# Refining a nanobody against a rosid beta-galactosidase

The target is a beta-galactosidase from rosids, possibly a single domain of it: MSQSPEVRLSCEHGWHIAAINFASFGTPEGKCGTFTPGNCHADMLTIVKKACIGQDGCSIPISAAKLGDPCPGVVKRFVVEALCSE

The starting binder is a nanobody of 125 residues: QVQLVETGGGLVQTGGSLRLSCKASGRTSSIFEMGWFRQAPGKERDFVAKINWRGGSTTYADSVKGRFTISRDNASNMVYLLMNNLKPEDTAVYYCAAASAVIVDDPLSEDYNYWGQGTQVTVSS

The two are predicted to dock like this:
């Protein structure tokens, strides 16, 4: 049975997720390191931080992002930028 | 502060195979995702394949599904692109890329912040 798509973060052995720098389901713009929300933005930051900060890895299914679809009929992507620390 | 170096490009006949390699060095702890993009002359840089760096899940562009395989070697910080059944339209400079982000679905080139110099793949008819 196929699995639902998900964001999966994993840090190197001995490291943990120290920050979530950007988390959005929608049409984010810009480049990695300078992402901004686009015209379509479901803010996923709080959900991702709760699941991931302090952990060595985490997984957020895209179904969690779809609960508040900000723009029906628009092709969307789920983008999470994070930082690992020792 | 991640360096990516591609190898394995070259000239091959239609129907042939090549394996591209990418070595990551430097602060590889910042990488969450690695992938391959390609750029033909006069065209935009297009997504080819990506792999979740530590989790191993893969995504492929529709144009290469069933022909190309992305894989990684944990011990050597290597990512590979095995290209089978090559066609003239696969001719391009292939770039290894890495991101400090994870993207569900096909990424844009702007989603990736580390890039190699590229390796030429030429498929003769």
């Amino acid at each position: 049975m196929s699995q639902s798509p998900e964001v999966r973060l994993s840090c190197e052995h001995g490291w943990h997720i120290a920050a979530i720098n950007f988390a959005s389901f929608g049409t984010p713009e810009g480049k990695c390191g300078t992402f901004t929300p686009g015209n379509c933005h479901a803010d996923m930051l709080t959900i991702v931080k709760k699941a991931c900060i302090g952990q060595d890895g985490c997984s957020i299914p895209i179904s969690a992002a779809k609960l508040g679809d900000p723009c029906p009929g628009v092709v969307k992507r789920f983008v999470v930028e994070a930082l690992c620390s020792e | 502060q991640v360096q990516l170096v591609e190898t394995g490009g070259g000239l091959v006949q239609t129907g042939g195979s090549l394996r591209l390699s990418c070595k990551a060095s430097g602060r590889t702890s910042s990488i969450f995702e690695m992938g391959w993009f390609r750029q033909a002359p006069g065209k935009e840089r297009d997504f080819v394949a990506k792999i979740n760096w530590r989790g191993g899940s893969t995504t492929y562009a529709d144009s290469v599904k069933g022909r190309f395989t992305i894989s990684r070697d944990n011990a050597s910080n290597m990512v590979y692109l095995l290209m089978n059944n090559l066609k003239p339209e696969d001719t391009a400079v292939y770039y290894c890329a890495a991101a400090s982000a994870v993207i569900v679905d096909d990424p844009l080139s702007e989603d990736y912040n580390y890039w190699g110099q590229g390796t030429q793949v030429t498929v003769s008819s």

Residues are numbered sequentially along each chain, not by an antibody scheme. All structures and binding outcomes here are predictions, with no measurements behind them.

The site consists mainly of the target's strands Glu6 to Ser10 and Arg77 to Cys84, with nearby loops. The binder's CDR3 loop lies along the second strand, making backbone hydrogen bonds to Phe78, Val80 and Ala82. CDR1 covers a largely nonpolar patch, and CDR2 meets the target from Arg8 to Glu12.

## Step 1: Phe32 to Glu

Replacing Phe32 with Glu in CDR1 is predicted to be strongly unfavorable for binding. The phenyl ring rests on the target's Leu9, Ala82 and Cys84, whereas the variant has no reliable binding position. A carboxylate is costly to strip of water, and this nonpolar patch probably offers little in return. Phe32 stays.

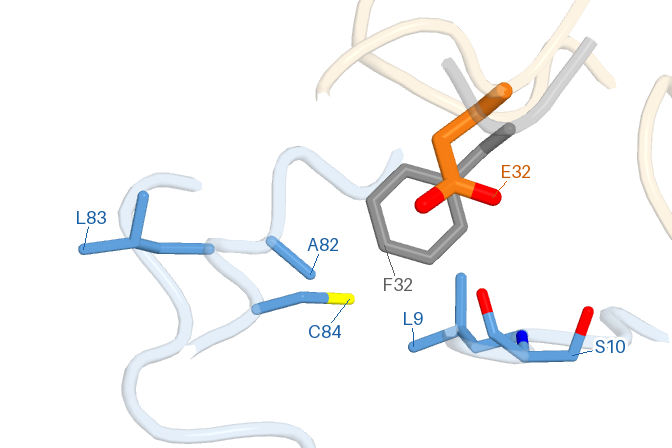
Phe32 to Glu, with the old side chain in gray, the new one in orange and target residues, including Leu9, Ala82 and Cys84, in blue. Only one of the repeated predictions is pictured each time, with dashes for its possible hydrogen bonds; a bond that most other predictions lack is treated as absent in the text.

## Step 2: Ser100 to Tyr

Carrying Ser100 to Tyr in CDR3, the binder is expected to bind worse than the best design so far. Tyrosine keeps the backbone hydrogen bond to the target's Ala82 but loses serine's hydrogen bond to Glu81. The binder's Ser30 gains contacts with the target's Leu83 and Cys84, apparently too little to compensate, so Ser100 stays.

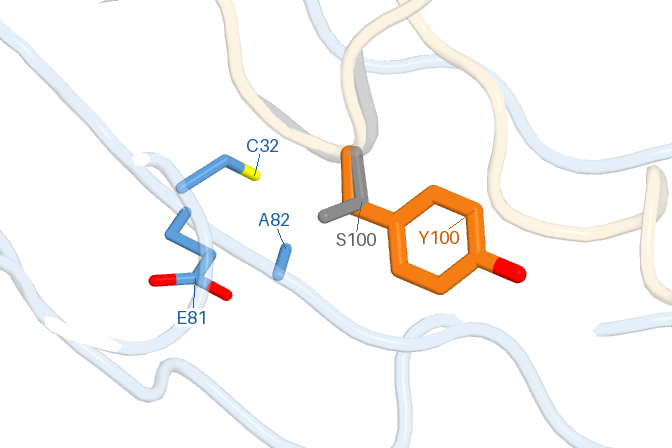
Ser100 to Tyr, beside the target's Cys32, Glu81 and Ala82.

## Step 3: Ser29 to Arg, Arg54 to Ile, Gly55 to Ser

The computed affinity of this triple variant comes out behind that of the best design so far. In CDR1, Arg29 keeps serine's contact with the target's Trp15 and adds a salt bridge to Glu12. In CDR2, Ile54 still touches the target's Ser10 and Glu12 but lacks arginine's hydrogen bond to the Ser10 backbone and its contact with Cys11.

Position 55 grazes the target's Arg8 either way, and the binder's Val104 loses contact with the target's Glu6. The losses may outweigh the new salt bridge, though no replacement is tested alone. None is kept.

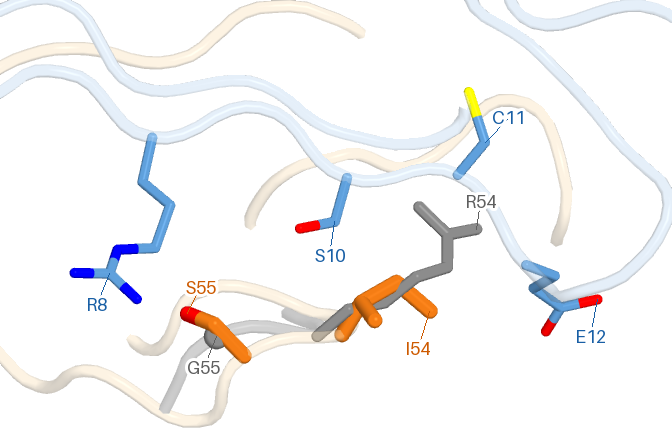
Arg54 to Ile and Gly55 to Ser, with the target's Arg8, Ser10, Cys11 and Glu12.

## Step 4: Phe32 to Thr, Gly55 to Leu, Asn113 to Phe

Together, these replacements are predicted to be highly unfavorable for binding. No dependable complex emerges, and all are dropped. Threonine may be too small and polar for the patch under Phe32, but added bulk at position 55, near the target's Arg8, or at CDR3 position 113, against its Cys32, could also matter.

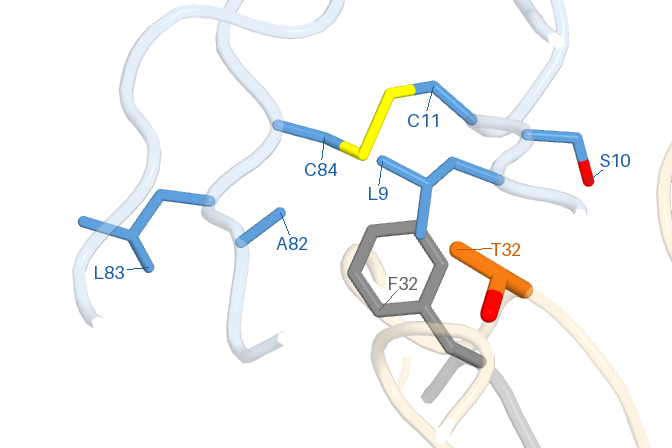
Phe32 to Thr, facing the target's Leu9, Ala82 and Cys84.

## Step 5: Asp111 to Glu

With Asp111 changed to Glu in CDR3, the binder is expected to bind far worse than the best design so far. Aspartate lies against the target's Phe35 and forms a salt bridge with Arg77, while the variant cannot be placed with confidence. The charge is unchanged, which suggests that one extra methylene group spoils the geometry. Asp111 stays.

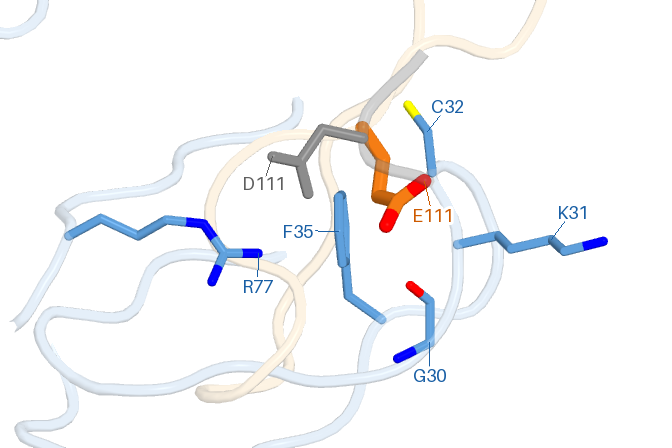
Asp111 to Glu, laid onto the earlier design's pose, near the target's Lys31, Cys32, Phe35 and Arg77.

## Step 6: Ser29 to Asn, Asn52 to Tyr, Asn113 to Asp

This variant's modelled affinity falls far behind that of the best design so far. Originally, Ser29 touches the target's Trp15, Asn52 in CDR2 hydrogen-bonds to its Arg8 backbone, and Asn113 touches its Cys32. A bulky tyrosine might break that hydrogen bond, but without a trustworthy structure the cause remains open. The set is discarded.

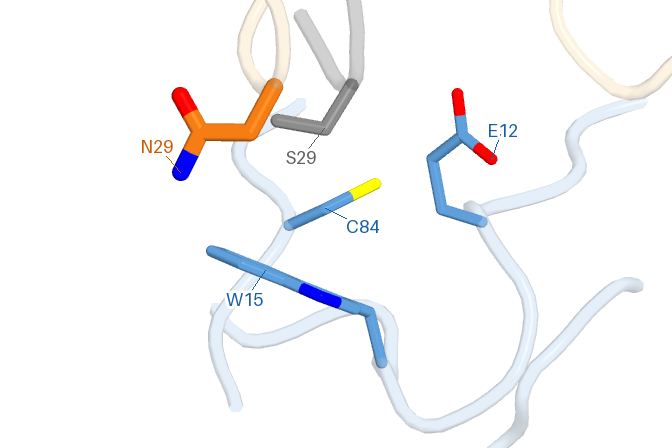
Ser29 to Asn, with the target's Glu12, Trp15 and Cys84.

## Step 7: Leu108 to Trp

Leu108 to Trp, in CDR3, is computed to be unfavorable for binding. Both side chains lean on the target's Arg77, but elsewhere Arg54 loses its hydrogen bond to the target's Ser10, and Val104 its contact with the target's Glu6. The larger ring may shift the binder enough to disturb distant contacts. Leu108 stays.

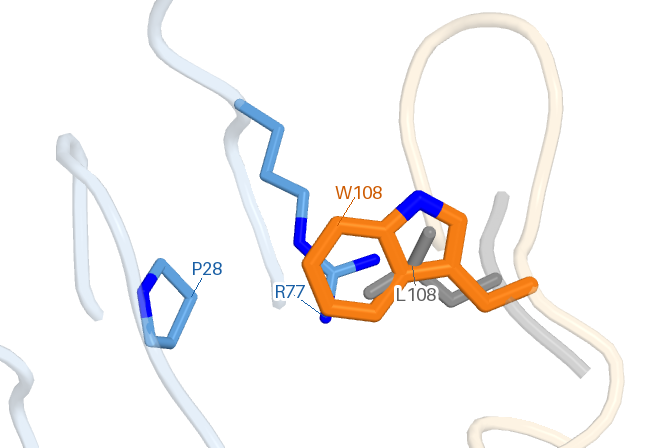
Leu108 to Trp, beside the target's Pro28 and Arg77.

## Step 8: Ala101 to Gly

Carrying Ala101 to Gly in CDR3, the binder is predicted to bind much more weakly than the best design so far. Alanine sits against the target's Glu81, and the variant finds no convincing fit. Glycine removes a methyl group and frees the backbone, which may loosen the stretch that pairs with the target's strand. Ala101 stays.

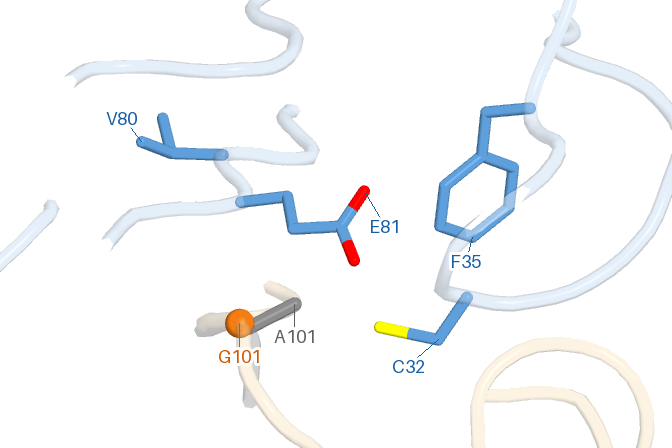
Ala101 to Gly, among the target's Cys32, Phe35, Val80 and Glu81.

## Step 9: Val104 to Thr, Asp105 to Ala, Ser109 to Pro

The predicted affinity of this CDR3 variant comes out ahead of that of the best design so far. Thr104 gives up valine's contacts with the target's Glu6 and Val7 but keeps the packing and backbone pairing with Phe78. It adds another hydrogen bond to the Phe78 backbone, plus packing and backbone pairing with the target's Ser4. Threonine resembles valine in shape, and its hydroxyl plausibly suits these backbone groups.

Asp105 only brushes the target's Lys76, and Ala105 is similarly marginal near its Ser2, Gln3 and Arg77. Position 109 makes no lasting contact either way, though proline may stiffen the loop. The credit cannot be divided, and all three replacements are carried forward.

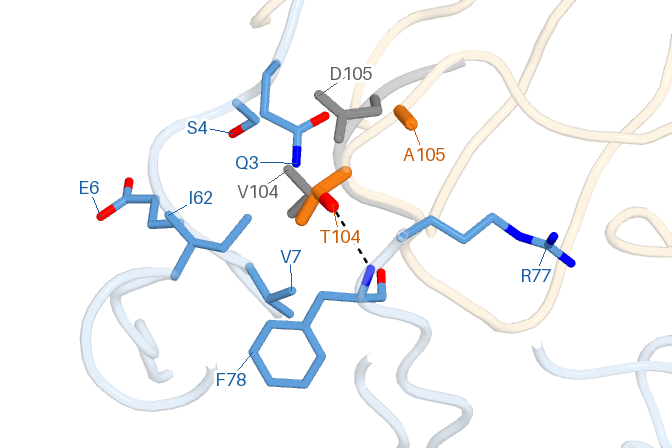
Val104 to Thr and Asp105 to Ala, with the target's Gln3, Ser4, Glu6, Val7, Arg77 and Phe78.

## Step 10: Arg54 to Glu, Ser100 to Glu, Tyr112 to His

This combination is predicted to be very unfavorable for binding. Arg54 lies against the target's Glu12 and Ser100 bonds to its Glu81, so both new glutamates could meet like charges. Tyr112, in CDR3, only skims the target's Cys32. Repulsion is plausible, but the variant's placement is too uncertain to confirm it. Nothing is kept.

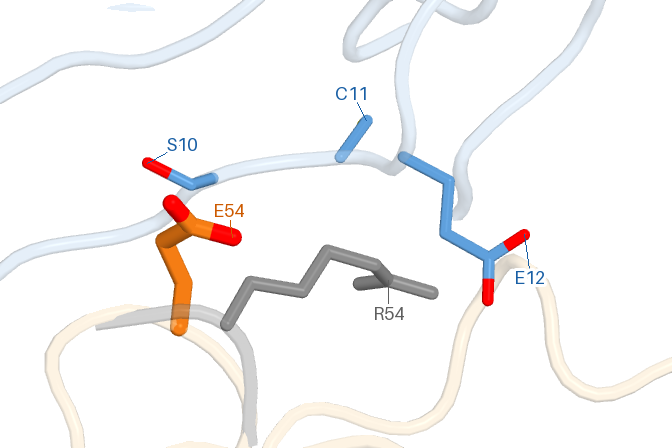
Arg54 to Glu, beside the target's Ser10, Cys11 and Glu12.

## Step 11: Arg54 to Lys, Ala101 to Asn, Leu108 to Pro

With these replacements, the binder is expected to bind far worse than the best design so far. No credible complex results, and the set is dropped. Lysine keeps the charge but may miss arginine's hydrogen bond to the target's Ser10. Asparagine could crowd the target's Glu81, and proline could bend CDR3 where leucine meets the target's Arg77.

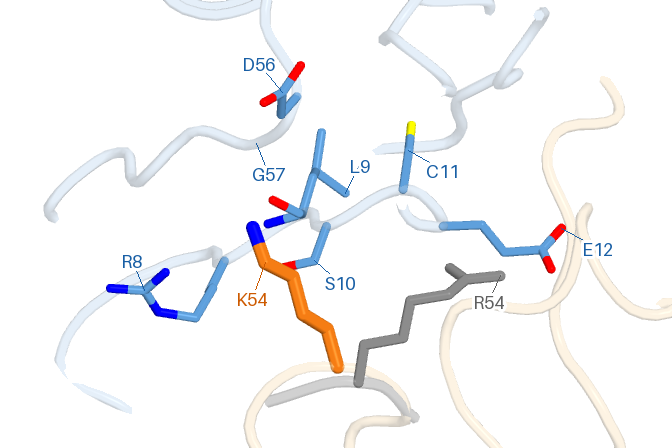
Arg54 to Lys, laid onto the earlier design's pose, near the target's Arg8 through Glu12.

## Step 12: Asn113 to Arg

Set against the best design so far, the Asn113 to Arg variant comes out ahead in computed affinity. Arginine preserves the contact with the target's Cys32, and the binder's Ala101 gains one with the target's Phe35. CDR3 may settle more closely, and a positive charge may suit the target's nearby Glu81. Arg113 is carried forward.

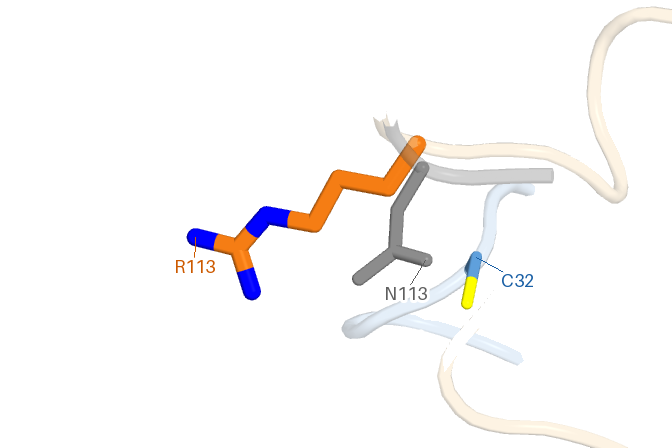
Asn113 to Arg, beside the target's Cys32.

## Step 13: Thr59 to Gln

Thr59 to Gln, in CDR2, is predicted to be neutral for binding. Threonine has no persistent contact, whereas glutamine reaches the target's Gln3, touching it and forming a hydrogen bond. Such a bond may merely replace one with water, so an added contact need not help. Thr59 stays.

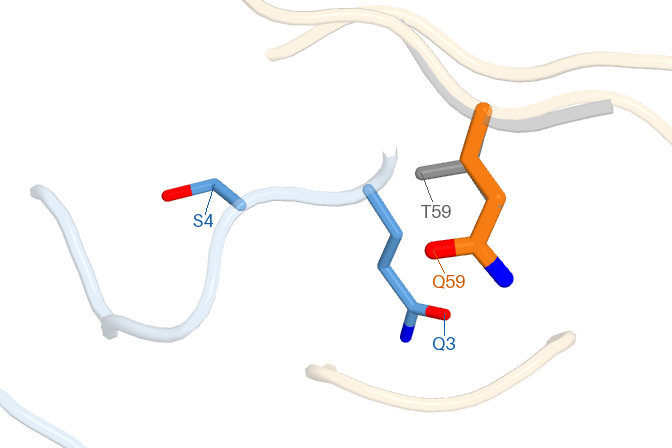
Thr59 to Gln, with the target's Gln3 and Ser4.

## Step 14: Phe32 to Tyr

Carrying Phe32 to Tyr, the binder is expected to bind far worse than the best design so far. Only a hydroxyl is added, yet the complex is no longer well defined. The target's Leu9, Ala82 and Cys84 may offer that group neither room nor a good partner. Phe32 stays.

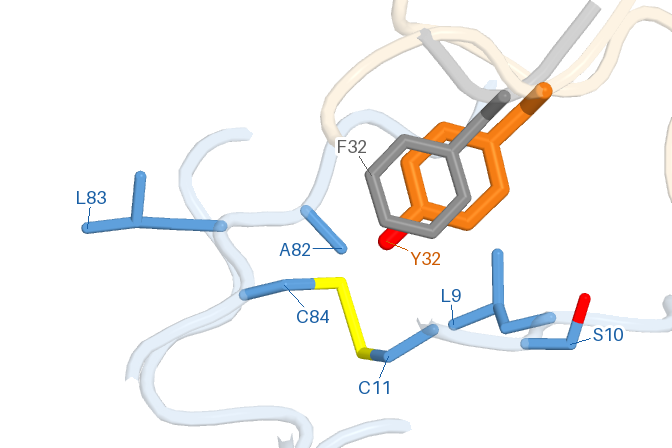
Phe32 to Tyr, facing the target's Leu9, Ala82 and Cys84.

## Step 15: Phe32 to Ile

The modelled affinity of the Phe32 to Ile variant lands far behind that of the best design so far. Isoleucine is nonpolar too, but gives no reliable bound arrangement. Alongside the earlier replacements here, this suggests that the target's patch needs a flat ring as well as hydrophobicity. Phe32 is retained.

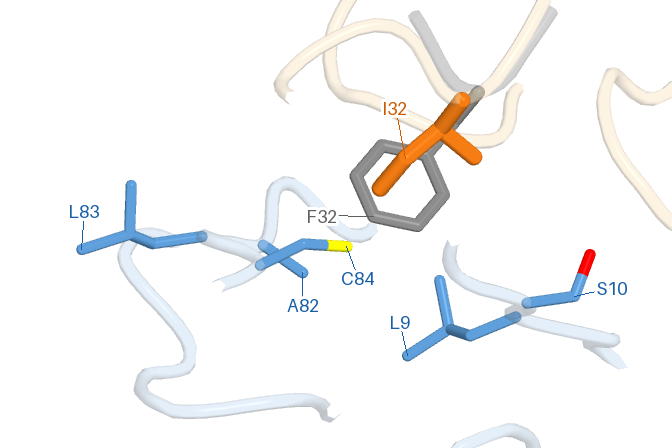
Phe32 to Ile, near the target's Leu9, Ala82 and Cys84.

## Step 16: Ala99 to Ser

Ala99 to Ser, in CDR3, is predicted to be favorable for binding. Both residues make only glancing contact with the target's Cys32, so the contacts do not explain the gain. Ser99 is kept.

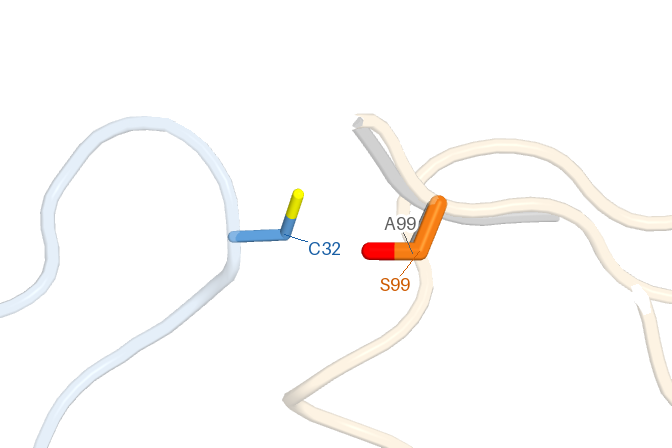
Ala99 to Ser, beside the target's Cys32.

## The resulting design

The best design overall is: QVQLVETGGGLVQTGGSLRLSCKASGRTSSIFEMGWFRQAPGKERDFVAKINWRGGSTTYADSVKGRFTISRDNASNMVYLLMNNLKPEDTAVYYCAASSAVITADPLPEDYRYWGQGTQVTVSS

It carries Ala99 to Ser, Val104 to Thr, Asp105 to Ala, Ser109 to Pro and Asn113 to Arg, all in CDR3, and is predicted to bind far better than the start. In its confidently modelled interface, Arg113 also forms a salt bridge with the target's Glu81, and Thr104 hydrogen-bonds to the target's Gln3.

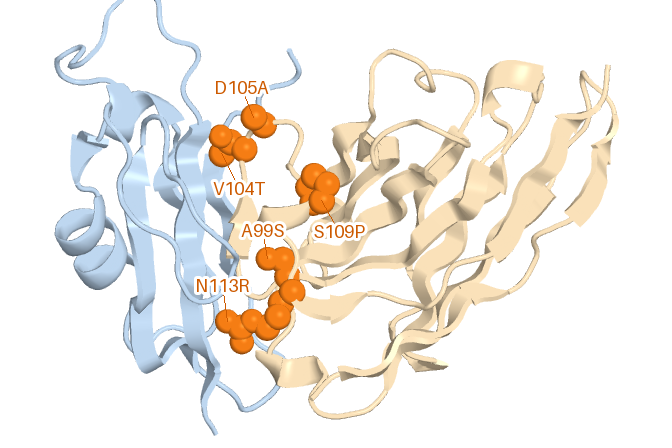
The whole final complex, with the target in pale blue, the binder in pale orange and side chains that differ from the start as orange spheres.

## What this target wants from a binder

The predictions favor a CDR3 whose positions 100, 102 and 104 pair with the backbone of the target's Ala82, Val80 and Phe78. Along it they favor a small hydrogen-bonding serine at 100 and alanine over glycine at 101, while the unvaried Val102 and Ile103 supply nonpolar packing. Threonine suits 104, at least alongside Ala105 and Pro109, and serine suits 99. Charge is best placed as a short aspartate at 111, facing the target's Arg77, and an arginine at 113, near its Glu81.

Outside CDR3, the favored binder keeps Phe32 on the nonpolar patch, with Asn52 and Arg54 bonding to the target's backbone, although those two are only varied in combinations. The predictions argue against polar or branched substitutes at 32, large aromatics at 100 and 108, a longer acid at 111 and, less certainly, new negative charges beside the target's Glu12 and Glu81.